Researcher: The target is an archaeal transcriptional regulator of the Lrp/AsnC family, with this sequence: MSADSSPAGRSYVLVEVEPGKEEYVIPQLRKMPNVTMVDFVHGDYDVVCVLEGPVRDVDRTVIEIRRIPYIRRTVTLTAFKARLK

The starting minibinder is: EEEEEEEDDSDEIKRSLEFVPNPDVRYFLHISKKKITLIIADKGKGAYVVTFSSDDYSEAYEEAKEIAEEVEDPDAEEFVEEIKEIIKELEA

In silico complex, binder last:
């Protein structure tokens, strides 16, 4: 299952960014593969992204996100797909 | 006082709820063994992310209600009702 068919998944990646650098980071996040939404955050963290795709591709993108300048920390929360129609 | 460096993040999930009433809006609740994370996003208005310790269900619920009132989205009330149901199930 996981080896030869990566199930499609959805993950929320929460990003802490150096103060004032969100305007640089957000366009970089939007260029990343499998990223379907990027927005500013009020509250805990600074930016949120939604990643969709096979788990391997999402994992690879998370690693690439961490390499973007001015990112201090990321947390990945996987959405469980309770139902597929 | 424990050593938890190799704990698997997926191993901690207890429940998640995702409500996407349209492409611009995300309501997401993630409950793990350690944390409750609430995400409410509306494109162009920003996102709210608030975290709670895993046993603060009533506080997470009240925060979701407050945020739903601020975003003035009727779908937010439905999301909050689903959170209430999930909390009832987890506390049963």
């Amino acid at each position: 299952m996981s080896a030869d068919s990566s199930p499609a998944g959805r993950s929320y990646v929460l990003v802490e960014v150096e103060p004032g650098k969100e305007e640089y980071v957000i366009p970089q996040l939007r260029k990343m593969p499998n990223v379907t939404m990027v927005d500013f955050v009020h509250g805990d963290y600074d930016v949120v992204c939604v990643l969709e795709g096979p788990v391997r591709d999402v994992d690879r993108t998370v690693i690439e996100i961490r390499r973007i300048p001015y990112i201090r920390r990321t947390v990945t929360l996987t959405a469980f797909k309770a139902r597929l129609k | 006082e424990e050593e938890e460096e190799e704990e698997d993040d997926s191993d901690e999930i207890k429940r998640s709820l995702e409500f996407v009433p349209n492409p611009d809006v995300r309501y997401f609740l993630h409950i793990s063994k350690k944390k409750i994370t609430l995400i409410i996003a509306d494109k162009g208005k920003g996102a709210y992310v608030v975290t709670f310790s895993s046993d603060d269900y009533s506080e997470a619920y009240e925060e979701a209600k407050e945020i739903a009132e601020e975003v003035e989205d009727p779908d937010a009330e439905e999301f909050v009702e689903e959170i209430k149901e999930i909390i009832k199930e987890l506390e049963a």

Where does it sit?

Modeller: Mainly against the target's strands, around Arg10, Tyr12, Leu77 and the stretch from Phe40 to Tyr45. Structures and binding effects here are all computed, not measured. Each round alters the template, the best binder so far.

Researcher: What does T51V do? Binder Thr51, on strand 4, hydrogen-bonds to target Asp44 through backbone and side chain.

Modeller: Computed binding drops sharply, with no reliable pose. Valine has a similar shape but no hydroxyl, so polar bonding probably matters here.

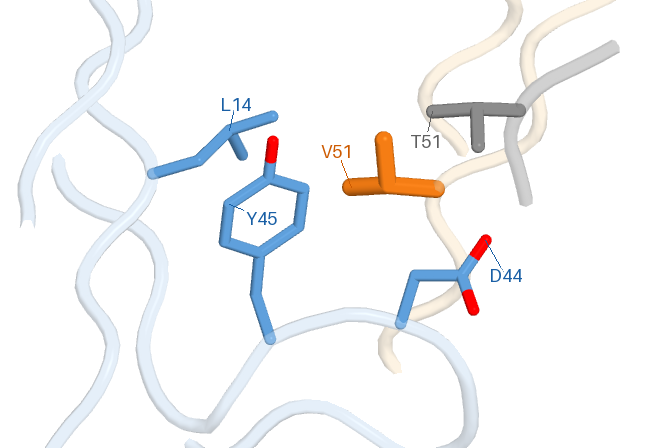
T51V overlaid on the earlier pose near Leu14, Asp44 and Tyr45, with the old side chain gray, the new one orange and target residues blue. Dashes in these pictures mark polar contacts in a single prediction; the text counts only contacts that most of the models share.

Researcher: And E5D, at a loop residue without lasting target contact?

Modeller: Predicted binding is essentially unchanged. Aspartate keeps the charge and likewise finds no partner.

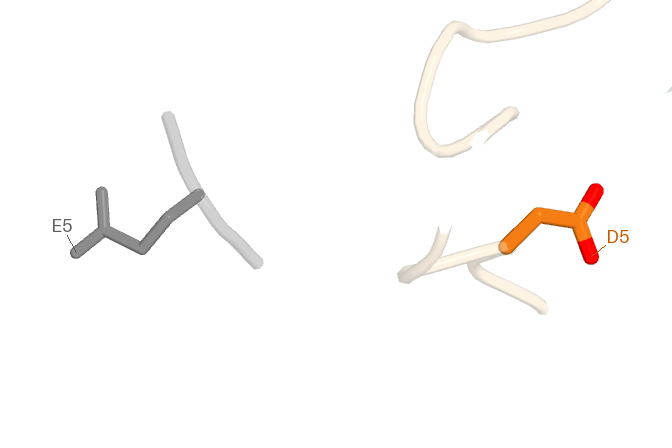
E5D, with the old binder overlaid on the new pose and no target residue nearby.

Researcher: What about E2N with V50F? Loop residue Glu2 has no steady partner, and Val50 grazes the target's Asp44.

Modeller: The predicted effect is positive, and this becomes the template. Neither new residue holds a contact. Elsewhere, binder Arg26 gains a salt bridge to Glu52, while binder Ala47 loses Val41. The contacts don't single out either swap.

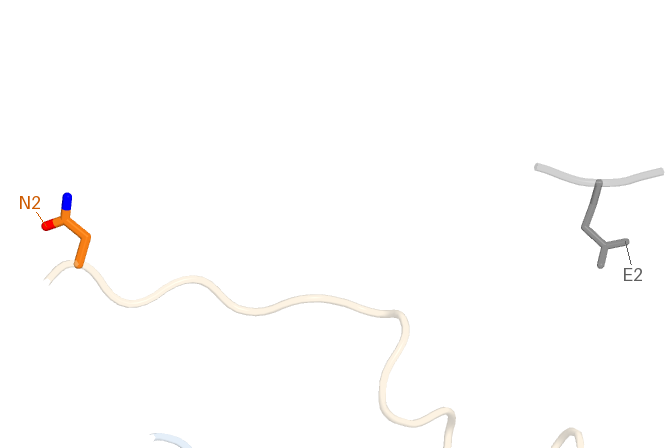
E2N, with the old binder overlaid on the new pose and no target residue in range.

Researcher: Next, D9E with R26I? Asp9 brushes target Thr76. Arg26 lies against Tyr12 and Met37, bridging to Glu52 but near the like-charged Arg10.

Modeller: Computed binding holds level, so the template stays. Glu9 has no stable contact, and Ile26 meets the target's Tyr12, Met37 and Val50. Hydrophobic packing and less repulsion may offset the lost bridge.

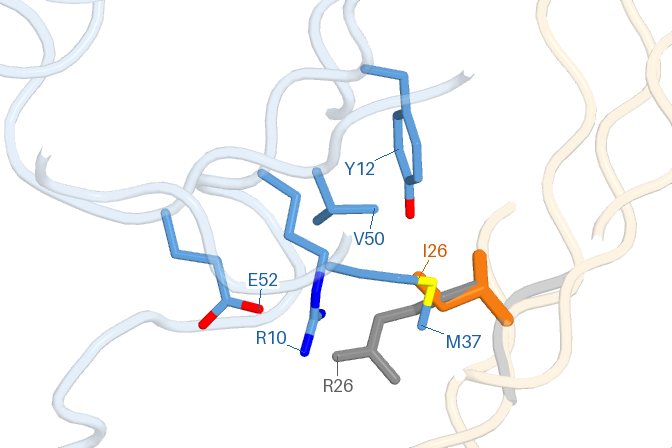
R26I beside target Arg10, Tyr12, Met37, Val50 and Glu52.

Researcher: And E18D? Glu18, on strand 1, rests against target Arg10 and Tyr12, salt-bridging the first and hydrogen-bonding the second.

Modeller: It is predicted to strengthen binding and is carried forward. Asp18 keeps both polar links and now nestles against Arg10 and Ala79. The shorter chain may hold the carboxylate in place with less flexibility to lose.

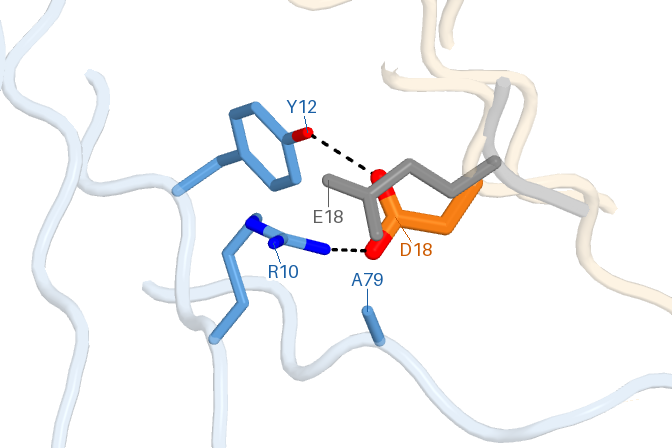
E18D with target Arg10, Tyr12 and Ala79.

Researcher: What of E6S with D18W? Glu6 has no regular partner, while Asp18 holds target Arg10 and Tyr12.

Modeller: The pair badly underperforms in silico and yields no dependable pose. A bulky, neutral ring cannot make the salt bridge, which is the likelier cause, though E6S isn't excluded.

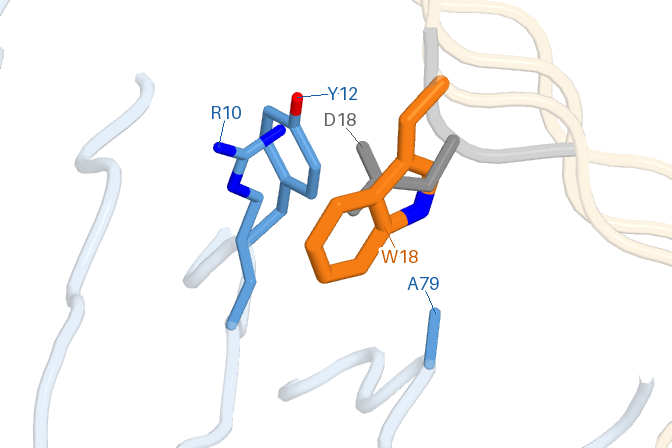
D18W near target Arg10, Tyr12 and Ala79.

Researcher: Then D18P with K35D? The same aspartate changes, along with Lys35 on strand 3, close to the target's positive Arg73.

Modeller: The predicted effect is strongly negative, and the pose is uncertain. Proline lacks the charge and may disrupt the strand. Any benefit from an acid near Arg73 is hidden.

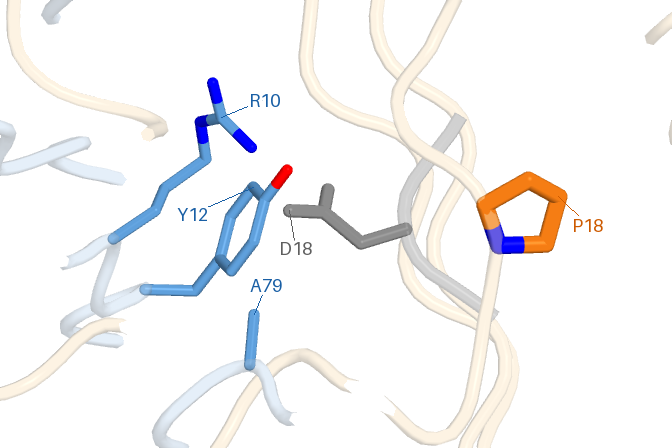
D18P overlaid on the earlier pose by target Arg10, Tyr12 and Ala79.

Researcher: How about V20E with F28L? Val20 lightly touches target Arg10 and Tyr12, and Phe28, on strand 2, covers Tyr12, Leu77 and Ala79.

Modeller: Computed binding falls steeply. Glu20 bridges to Arg10 but approaches the target's negative Glu52, while Leu28 loses Ala79. Either repulsion or poorer packing could be responsible.

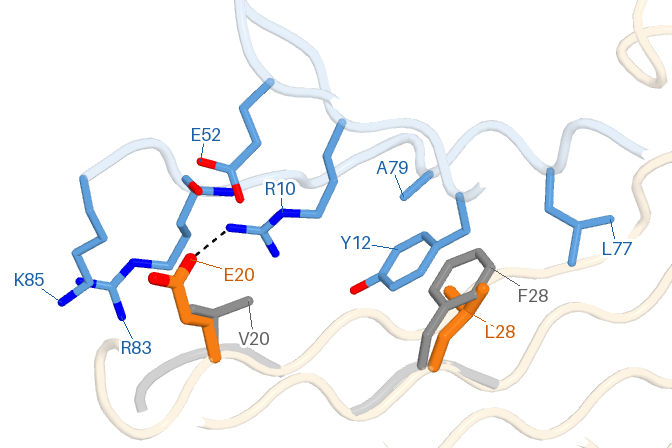
F28L and V20E among target Arg10, Tyr12, Glu52, Leu77 and Ala79.

Researcher: And R15E with T51R? Arg15 has no persistent contact, and Thr51 bonds to target Asp44.

Modeller: The predicted effect is neutral, so neither is kept. Glu15 pairs with target Arg83, and binder residues 17 and 18 also reach that tail. Arg51 retains the backbone bond to Asp44, and both touches and hydrogen-bonds Tyr45. Unlike valine, it may supply a substitute polar link, though Glu15 could be compensating.

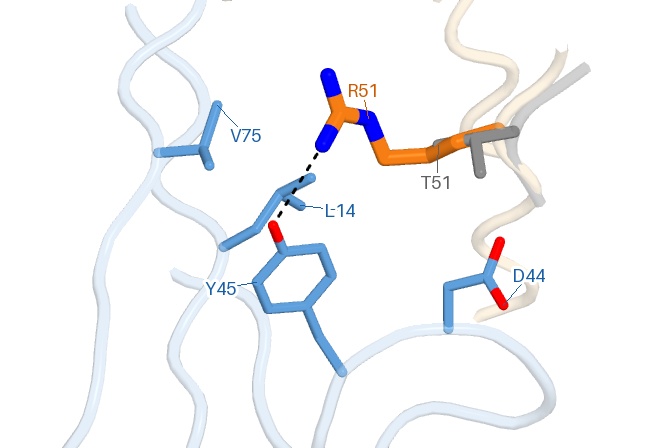
T51R beside target Leu14, Asp44, Tyr45 and Val75.

Researcher: What does F28L do alone, on the target's Tyr12, Leu77 and Ala79?

Modeller: Computed binding scarcely moves, and the template stands. Leucine reaches the same residues, so a ring seems unnecessary. That points to V20E, alone or in combination, for the earlier drop.

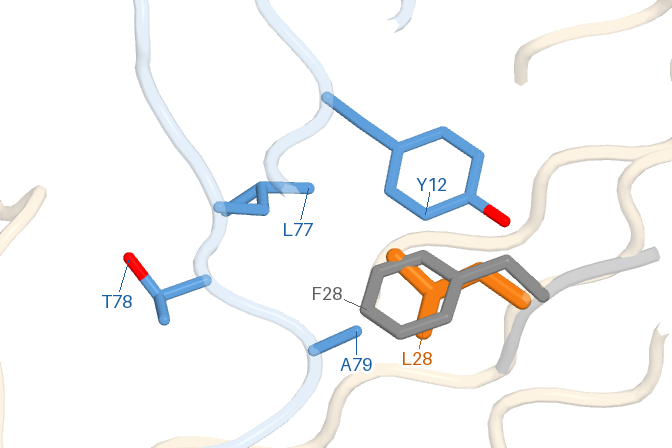
F28L against target Tyr12, Leu77, Thr78 and Ala79.

Researcher: Next, D9L with R15W? Neither old residue has a steady contact in this template.

Modeller: They are predicted to weaken binding. Leu9 meets target Leu77 and forms a backbone bond with Thr76, Trp15 leans on Arg83, and binder Glu5 reaches Arg73. However, binder Val49 and Thr51 lose their backbone bonds to Asp44, which probably outweighs those gains.

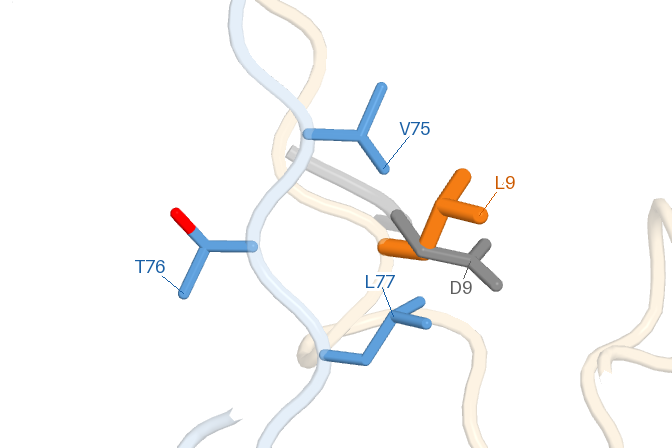
D9L near target Val75, Thr76 and Leu77.

Researcher: And E6R with R26Y? Glu6 is unpartnered. Arg26 sits near target Arg10, touches Tyr12, Met37 and Val50, and bridges to Glu52.

Modeller: In silico the pair matches the template without replacing it. Arg6 stays free, while Tyr26 keeps the packing and adds Arg10. Binder Val20, Lys43 and Gly46 gain contacts with Arg10, Met37 and Asp39, respectively. Again, packing seems able to replace the bridge.

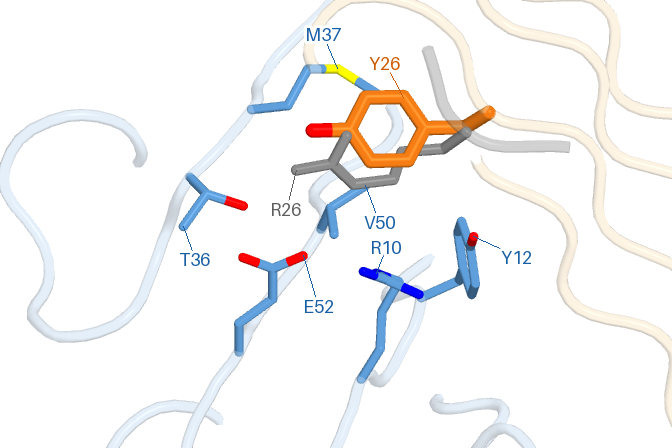
R26Y among target Arg10, Tyr12, Met37, Val50 and Glu52.

Researcher: What about E5Q with D18T? Glu5 lacks a stable partner, and Asp18 engages target Arg10, Tyr12 and Ala79.

Modeller: Computed binding goes down heavily. Gln5 skims target Arg66, and Thr18 merely rests on Arg10. The missing salt bridge and Tyr12 hydrogen bond are the likely cause.

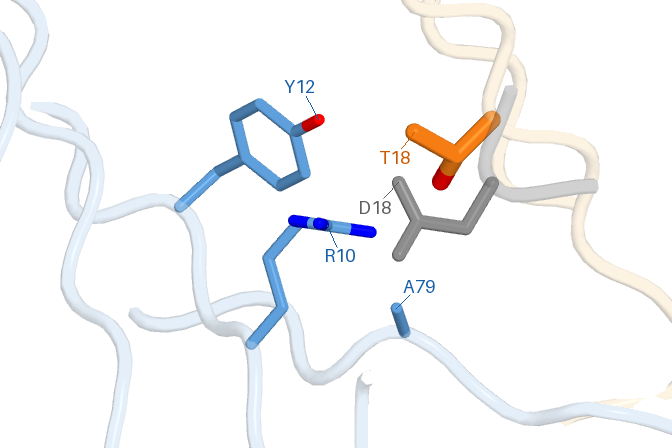
D18T with target Arg10, Tyr12 and Ala79.

Researcher: And V49W? Val49 fits against target Leu14, Val41 and Tyr45, its backbone bonded to His42 and Asp44.

Modeller: It is predicted to weaken binding greatly. Tryptophan touches the same side chains plus Asp44, but those backbone bonds vanish, as does Thr51's. Its bulk probably pries strand 4 away.

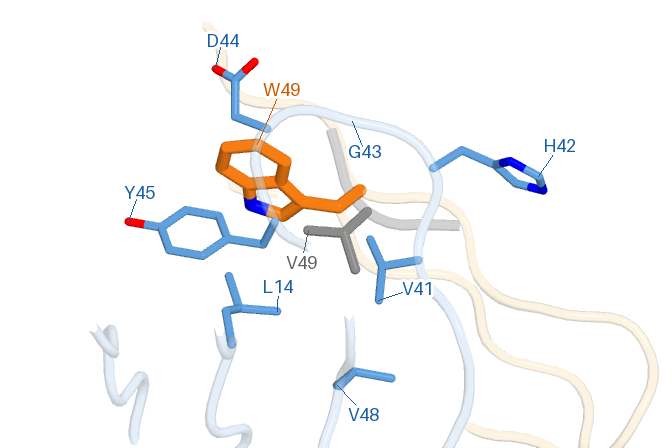
V49W among target Leu14, Val41, His42, Asp44 and Tyr45.

Researcher: How do D18E and F28K fare? Asp18 bonds to target Arg10 and Tyr12, while Phe28 spans Tyr12, Leu77 and Ala79.

Modeller: They underperform by a wide margin in silico. Glu18 keeps the polar links and binder Glu4 meets Arg66, but Lys28 retains only Tyr12. Reversing E18D probably costs something, and a charge on this hydrophobic patch may cost more.

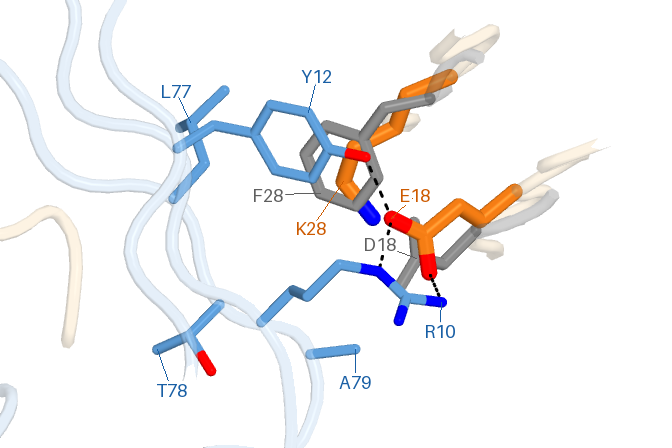
D18E and F28K near target Arg10, Tyr12, Leu77 and Ala79.

Researcher: And R15Q with S16E? Arg15 has no fixed partner, and Ser16 hydrogen-bonds to the backbone of target Phe80.

Modeller: Computed binding plunges, leaving no trustworthy pose. Glutamate is larger and cannot donate that bond, making S16E the likelier cause, although it isn't isolated.

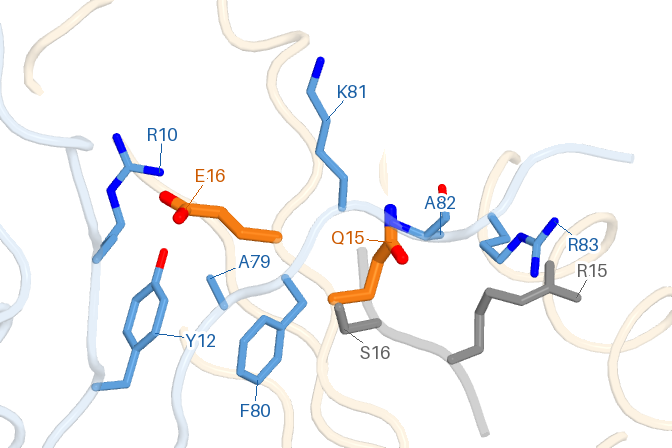
S16E and R15Q overlaid on the earlier pose near target Ala79, Phe80, Lys81 and Arg83.

Researcher: What about E1N with H30Y? Glu1 makes no lasting contact, and His30 lies on target Leu77.

Modeller: The pair outperforms the template in silico and replaces it. Asn1 stays free, Tyr30 covers Leu77, and binder Glu4 and Glu5 reach Arg66 and Arg73. The larger ring may suit leucine, but the N-terminal change could also contribute.

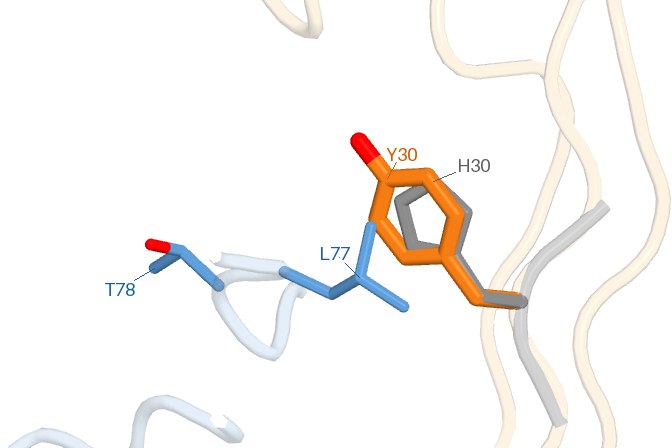
H30Y beside target Leu77 and Thr78.

Researcher: Which design comes out best overall?

Modeller: That one, carrying E1N, E2N, E18D, H30Y and V50F: NNEEEEEDDSDEIKRSLDFVPNPDVRYFLYISKKKITLIIADKGKGAYVFTFSSDDYSEAYEEAKEIAEEVEDPDAEEFVEEIKEIIKELEA

Its predicted binding is far better than the start's, with a confidently modelled interface. Binder Asn2 now bonds to the backbone of Ile68 and Tyr70, and Phe50 lies against His42 and Gly43.

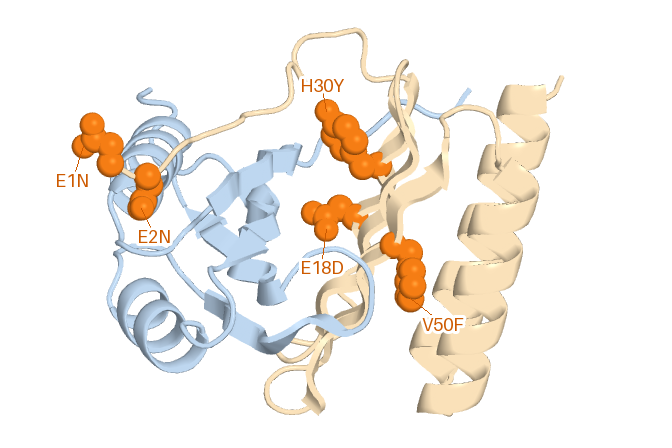
The final complex, with the target pale blue, the binder pale orange and changed side chains as orange spheres.

Researcher: So what does this target want from a binder?

Modeller: The predictions favor an acid at binder position 18, preferably aspartate, facing Arg10 and Tyr12, and serine at 16 for Phe80's backbone. They favor a hydrophobic side chain at 28 and, tentatively, tyrosine at 30 over Leu77. Strand 4 should keep its backbone bonds along the target's Phe40 to Asp44, with compact valine at 49 and a hydrogen-bonding side chain at 51. Position 26 appears tolerant, and the binder's N-terminal glutamates complement Arg66 and Arg73.

They argue against bulk at 49 and valine at 51. Less certainly, since those swaps came in pairs, they argue against neutral residues at 18, glutamate at 16 or 20, and lysine at 28.